The target was a putative regulator of maltose metabolism from Enterobacterales, possibly a single domain of it. Its binding site spanned several helices, the adjoining loops and a stretch near the C terminus.

Target sequence: MKKDWHQADIIAALHKQRTSMAALSRSAGLSASTLANALVRPWPKGEWLIAEVLGIHPAEIWPSRYYGQDGELIDRKIRIRTKSH

Starting minibinder, 93 residues: SKEDKEFFKFVKKRLEKILKKMKKEGKSAEEIKEAQRHIKMFYYGPQYVGKPTKAQKELRKLKLKAAKLGNISDMSEKDRKKYNKLAAEIFSQ

The predicted pose of the binder on its target:
């Protein structure tokens, strides 16, 4: 059974990548505390930002958010702006 | 470019490895297709309509550079700061 990472492990992993939850939130144009919301509730864009910095897929950090009850990987669509807007 | 070709070759090799492992584990074709889609989303970024932005192309180059080092955490401090900034730019707002 896959388990979500503990918040402490996520925060420590970000420190190893030379950033912090607060610093990463600010570089995304958010308040220092806003990105931490991804730790407490589903927010696909925030999850992808954290996972991108860690160099892994967000389903590895939050299996419960990305796998259904039957073990199927959930399609969590996100919108990313392109040049064609 | 030749760097883009190396990046795509690296991603293809990783996708093939995942395919073999999931087939051995008895995963369905649908499960395998979704896992490959999510791996593609990570390496190429979200696959949405439109051309990749400059930031997305630059992040792709840094991912390839890190892959040649063997670990993304082995990047120089300069490259790591650029990587984190590009990630914030791409996934913000």
């Amino acid at each position: 059974m896959k388990k979500d990472w503990h918040q402490a492990d996520i925060i420590a992993a970000l420190h190893k990548q030379r950033t912090s939850m607060a610093a990463l939130s600010r570089s995304a144009g958010l308040s220092a505390s806003t990105l931490a919301n991804a730790l407490v509730r589903p927010w696909p864009k925030g999850e992808w930002l954290i996972a991108e910095v860690l160099g892994i897929h967000p389903a590895e950090i939050w299996p419960s958010r990305y796998y259904g009850q039957d073990g199927e990987l959930i399609d969590r669509k996100i919108r990313i702006r392109t040049k064609s807007h | 470019s030749k760097e883009d070709k190396e990046f795509f070759k690296f991603v293809k090799k990783r996708l093939e490895k995942i395919l073999k492992k999931m087939k051995k584990e008895g995963k369905s074709a649908e499960e395998i297709k979704e896992a490959q889609r999510h791996i593609k989303m990570f390496y190429y970024g979200p696959q949405y309509v439109g051309k990749p932005t400059k930031a997305q192309k630059e992040l792709r180059k840094l991912k390839l550079k890190a892959a040649k080092l063997g670990n993304i955490s082995d990047m120089s401090e300069k490259d790591r700061k650029k990587y984190n900034k590009l990630a914030a730019e791409i996934f913000s707002q």

All structures and effects on binding were computed, not measured. In the starting model, binder helix 4 lay against target Q17, R18, A28 and E52, helix 2 met target W48 and G55 to H57, and a loop reached target I78 and I80. Each mutant was built from and compared with the parent, the best design so far. Below, residues belong to the binder unless marked as the target's.

R80D with A88Q, both in helix 4, ranked far lower than the start. R80 had hydrogen-bonded to target Q17 and the target V53 backbone, while A88 sat against target S27 and A28. The mutant could not be placed reliably; lost bonds or crowding at position 88 could have been responsible.

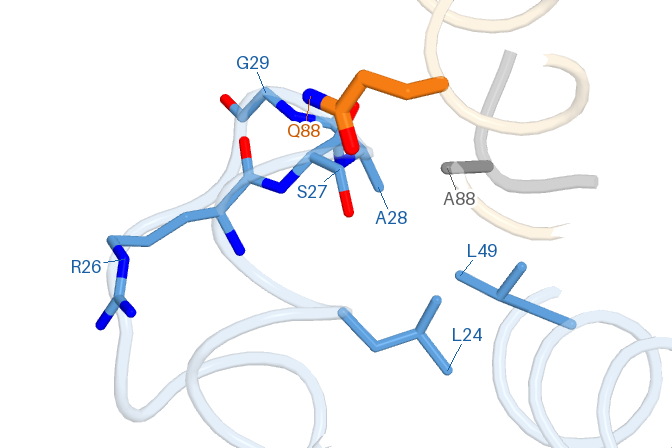
A88Q overlaid on the parent's pose near target S27 and A28, with the old side chain gray, the new one orange and target residues blue. Only one of the repeated predictions is pictured each time, with dashes for its possible hydrogen bonds; the discussion ignores those that don't recur across predictions.

The loop mutation I72W made the modelled interaction much weaker. Isoleucine had rested on target G55, and with no dependable model of the mutant complex, the reason the larger tryptophan fared poorly here remained unclear.

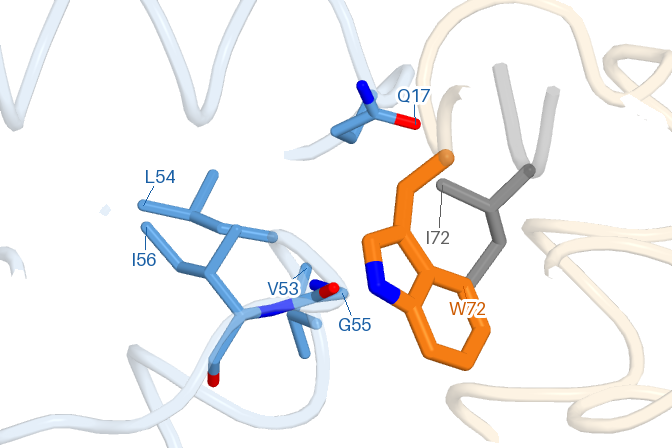
I72W overlaid on the parent's pose near target V53, L54 and G55.

H38I, in helix 2, ranked about level with the parent and was not kept. Both side chains leaned on target H57, suggesting that this contact did not need a polar ring.

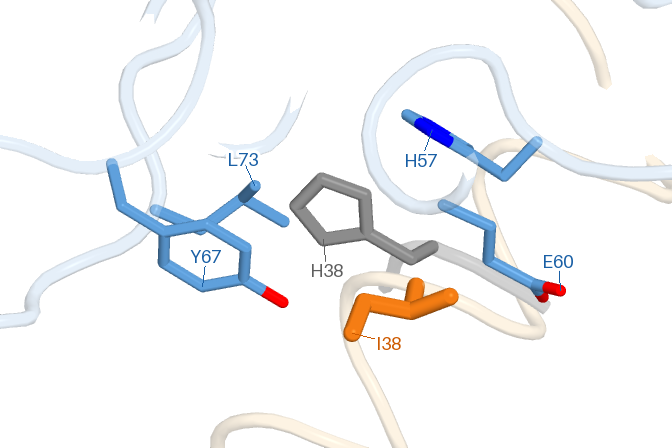
H38I near target H57 and E60, with the parent overlaid on the mutant's pose.

For M41E, also in helix 2, the predicted effect was strongly positive, and this mutant became the parent. Methionine had lain against target W48, whereas glutamate touched target H57 and hydrogen-bonded to it. A carboxylate is a good acceptor for a histidine ring NH, which plausibly explains the gain.

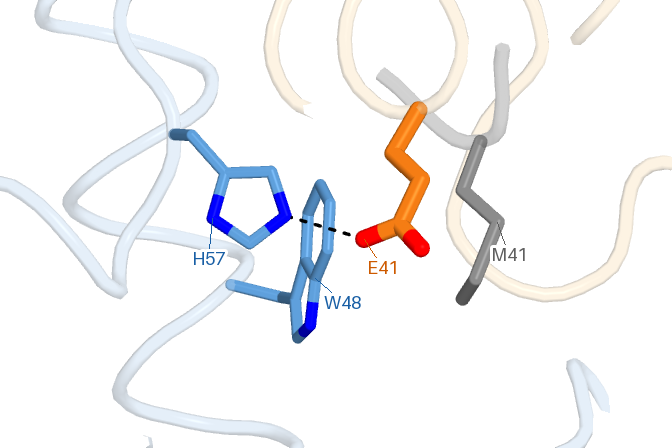
M41E beside target W48 and H57.

E34N with I72W ranked higher, and both mutations were carried forward. In helix 2, N34 exchanged the glutamate's hydrogen bond to target Y67 for bonds to the backbone of target G71 and L73. W72 kept the contact with target G55, spread onto target Q17 and L54, and bonded to the target V53 backbone. R37 also gained a backbone bond to target L73. Neither mutation can be credited alone, but the earlier result for I72W suggests that its effect depended on the surrounding sequence.

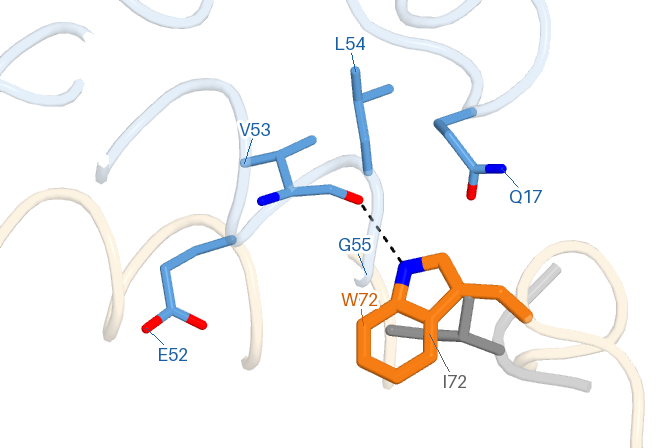
I72W beside target Q17, V53, L54 and G55.

Combining R37K and H38W in helix 2 was expected to reduce affinity sharply. K37 formed a salt bridge with target D75 but lacked the arginine's bond to the target L73 backbone. W38 stayed on target H57 and reached target W48, D75 and R76, giving up the histidine's bond to target Y67. The new contacts apparently did not compensate for both positions leaving target L73.

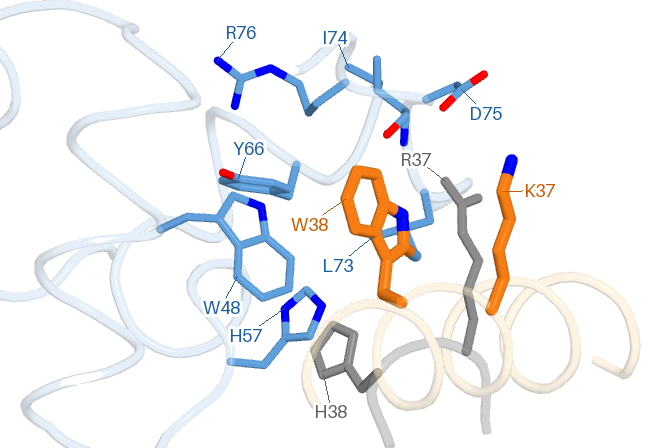
R37K and H38W among target W48, H57, L73 and D75.

W72F left the modelled interaction essentially unchanged, so tryptophan stayed. Phenylalanine covered much the same patch, target Q17 and V53 to G55, without the backbone hydrogen bond. Aromatic packing therefore seemed to matter more than the indole NH.

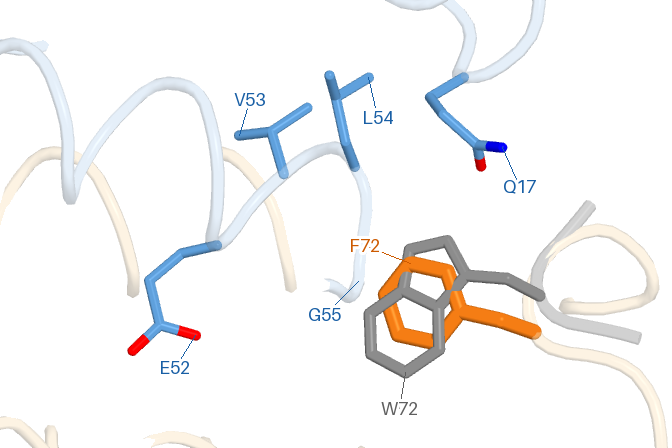
W72F beside target Q17 and V53 to G55.

The predicted effect of I90E, in helix 4, was strongly negative. I90 had only grazed target I80, and the mutant had no trustworthy binding geometry. A charge beside a hydrophobic side chain may be costly, although so slight a contact hardly explains the size of the loss.

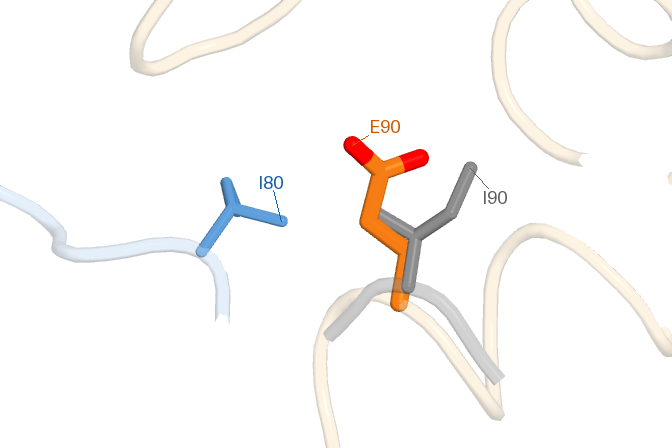
I90E overlaid on the parent's pose near target I80.

Y83R, in the same helix, had a neutral predicted effect and was set aside. Tyrosine had hydrogen-bonded to the side chain and backbone of target E52. Arginine bonded instead to target Q17 and the target V53 backbone, while R80 lost its side-chain bond to target Q17, so one arginine may simply have taken over from the other.

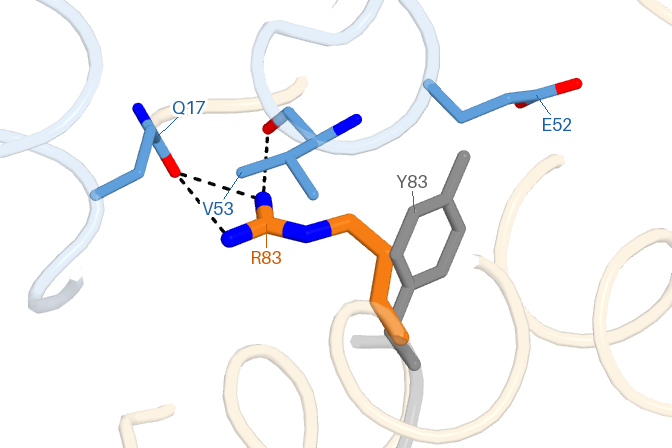
Y83R near target Q17, E52 and V53.

The mutant carrying Q47L and A88I ranked far lower. In the loop, leucine could not reproduce the glutamine's hydrogen bond to the target I80 backbone. I88 reached target L24 as well as target S27 and A28, but elsewhere W72 lost its hold on the target V53 backbone and target L54. Extra bulk at position 88 may have shifted the binder, though the mutations were not separated.

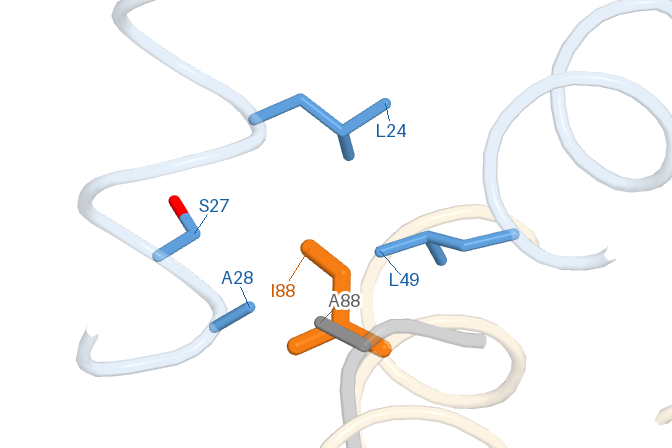
A88I against target L24, S27 and A28.

With E41R, the modelled interaction became much weaker. The parent's glutamate lay against target W48 and bonded to target H57; the mutant found no convincing placement. Arginine reverses the charge and cannot accept that hydrogen bond, either of which could account for the result.

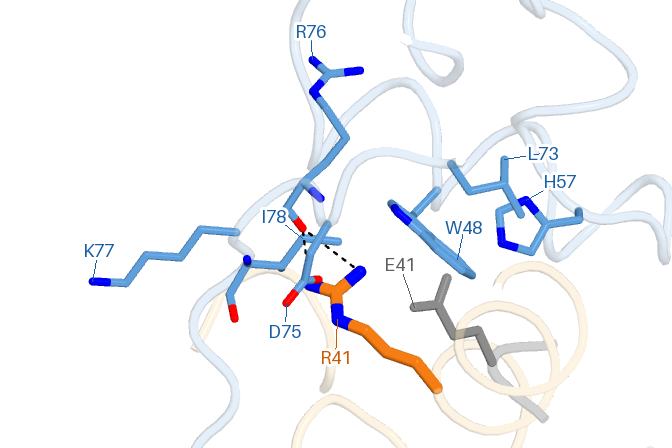
E41R near target W48, H57 and R76.

R80M with F91L, both in helix 4, was expected to reduce affinity. M80 touched target Q17 and R18 but lost the arginine's hydrogen bonds to the former. L91 met the same residues as phenylalanine, target W48, L49, E52 and I80, with a smaller side chain. Missing bonds, looser packing or both may have contributed.

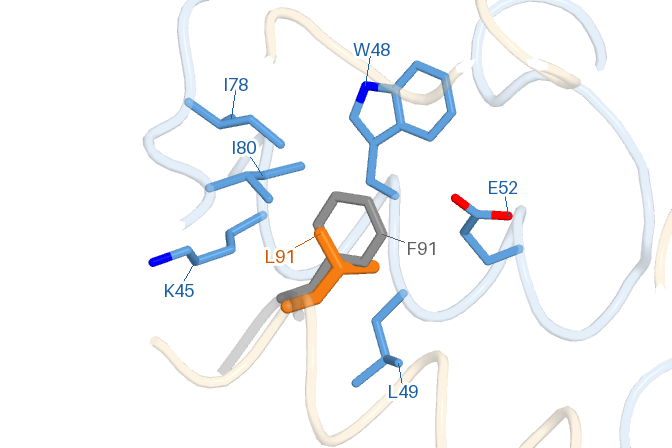
F91L among target W48, L49, E52 and I80.

Pairing N34Y with Y83K had a large negative predicted effect. N34 had bonded to the backbone of target G71 and L73, and Y83 to target E52. Tyrosine might fit poorly in the asparagine's place, but the mutant complex was too uncertain to implicate either change.

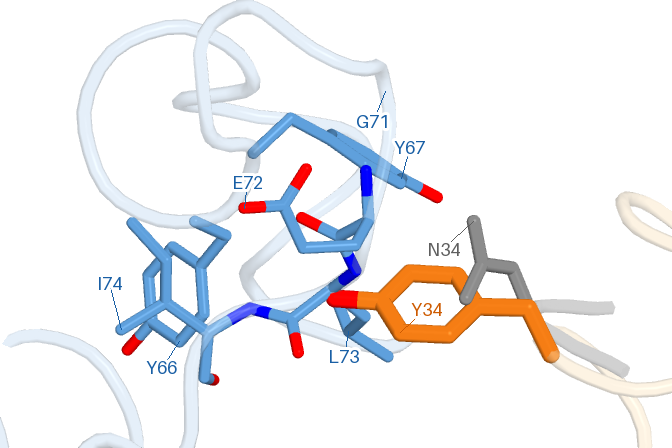
N34Y overlaid on the parent's pose near target Y67, G71 and L73.

E41K ranked far below the parent. It removed the carboxylate that bonded to target H57, and no reliable complex emerged. Together with E41R, this suggested that a positive charge is unwelcome here, perhaps because target R76 and K77 lie nearby.

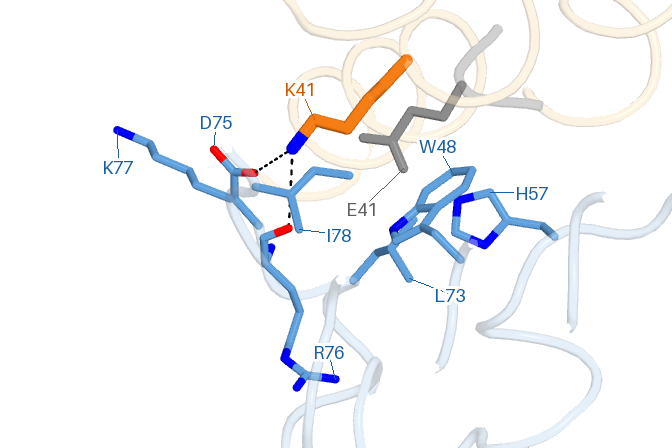
E41K near target W48, H57, R76 and K77.

Q47N was expected to leave affinity about the same and was not adopted. The shorter amide bonded to the backbone of target I78 instead of target I80, apparently an even exchange.

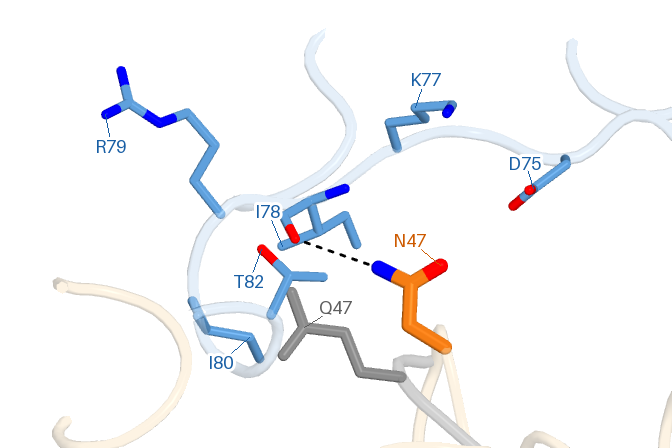
Q47N beside target I78 and I80.

Y83V made the modelled interaction stronger and passed into the parent. Valine only brushed target E52, giving up the tyrosine's hydrogen bonds. Meanwhile H38 left target A59, Y67 and L73 and bonded to target E60. The local contacts do not explain the gain; a smaller side chain may have let the binder settle differently.

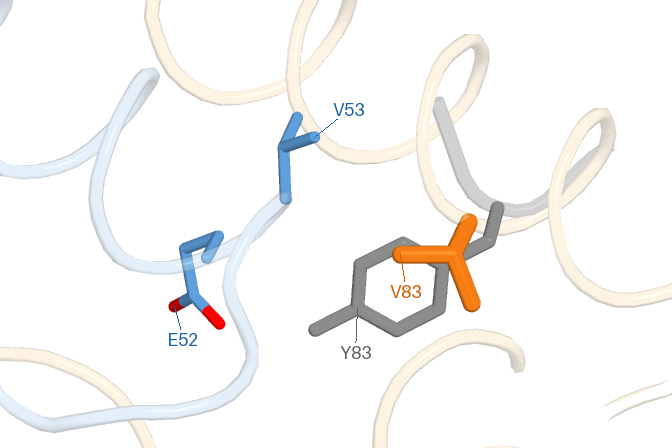
Y83V beside target E52 and V53.

The loop mutation S73T did not appreciably change the ranking, and serine was retained. Both residues made only glancing contact with target Q17. Elsewhere, R80 lost its bond to target Q17 and E30 approached the like-charged target E72, at no evident cost.

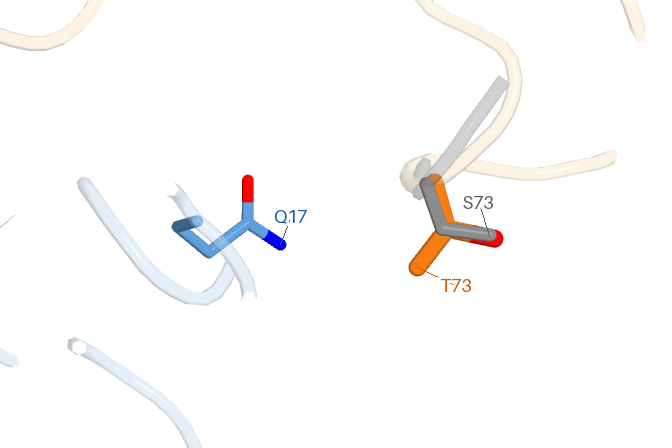
S73T near target Q17.

For V49S, the predicted effect was neutral, leaving the parent in place. Neither residue at this loop position made lasting contact with the target. H38 returned from target E60 to target A59 and Y67, implying that its choice of partner mattered little.

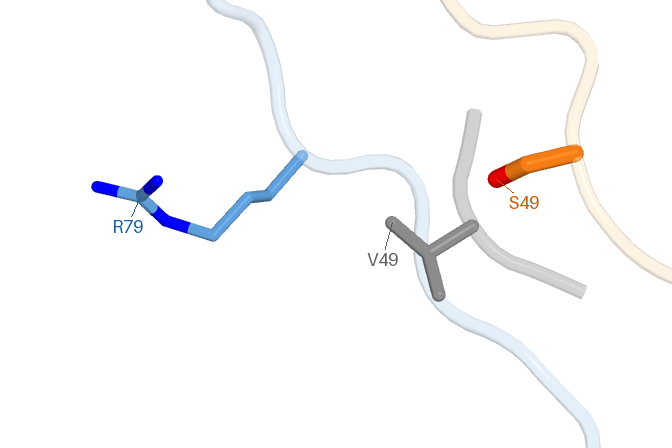
V49S near target R79.

E41M together with W72F ranked much lower. Methionine touched target W48, H57 and L73 without the glutamate's hydrogen bond, and F72 stayed on target L54 and G55 without bonding to the target V53 backbone. Since W72F alone had been neutral in an earlier parent, losing E41 was the likelier cause.

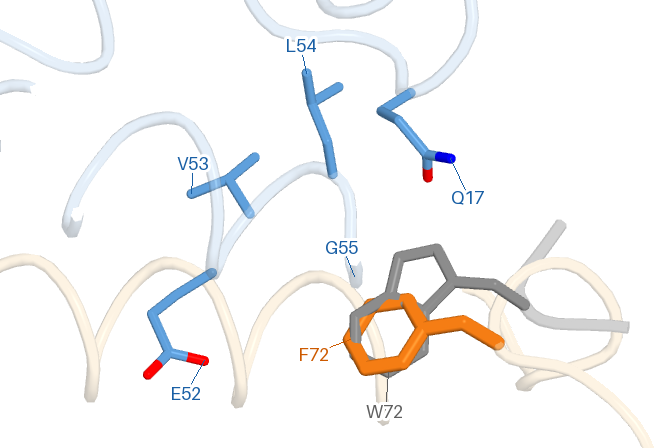
W72F beside target V53, L54 and G55.

The best design overall carried E34N, M41E, I72W and Y83V. It ranked far higher than the start, and its interface was predicted with confidence.

Final sequence: SKEDKEFFKFVKKRLEKILKKMKKEGKSAEEIKNAQRHIKEFYYGPQYVGKPTKAQKELRKLKLKAAKLGNWSDMSEKDRKKVNKLAAEIFSQ

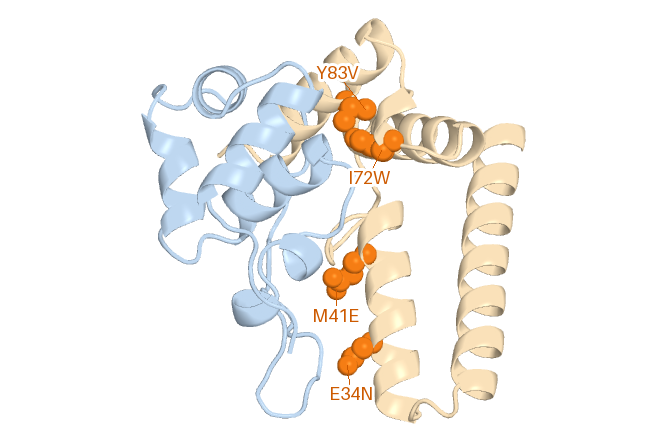
The final complex, with the target pale blue, the binder pale orange and the side chains changed from the start as orange spheres.

The predictions most clearly favored glutamate at binder position 41, lying against target W48 and bonding to target H57; methionine, arginine and lysine were all far poorer. They also favored valine over tyrosine at 83 and, as a pair, asparagine at 34 for the target's loop backbone with tryptophan at 72 over target L54 and G55. Phenylalanine served about as well at 72, while tryptophan without E41 and N34 fared badly.

The rest of the modelled interface drew on hydrogen bonds from R37, H38 and R80, salt bridges from K63 to target E52 and from E77 to target R18, and hydrophobic packing by F42, P46, I90 and F91. The predictions argued against glutamate at 90. Less firmly, because the evidence came from double mutants, they favored keeping alanine at 88, arginine at 37 and 80, an amide at 47 and phenylalanine at 91, and avoiding larger aromatic side chains at 34 and 38.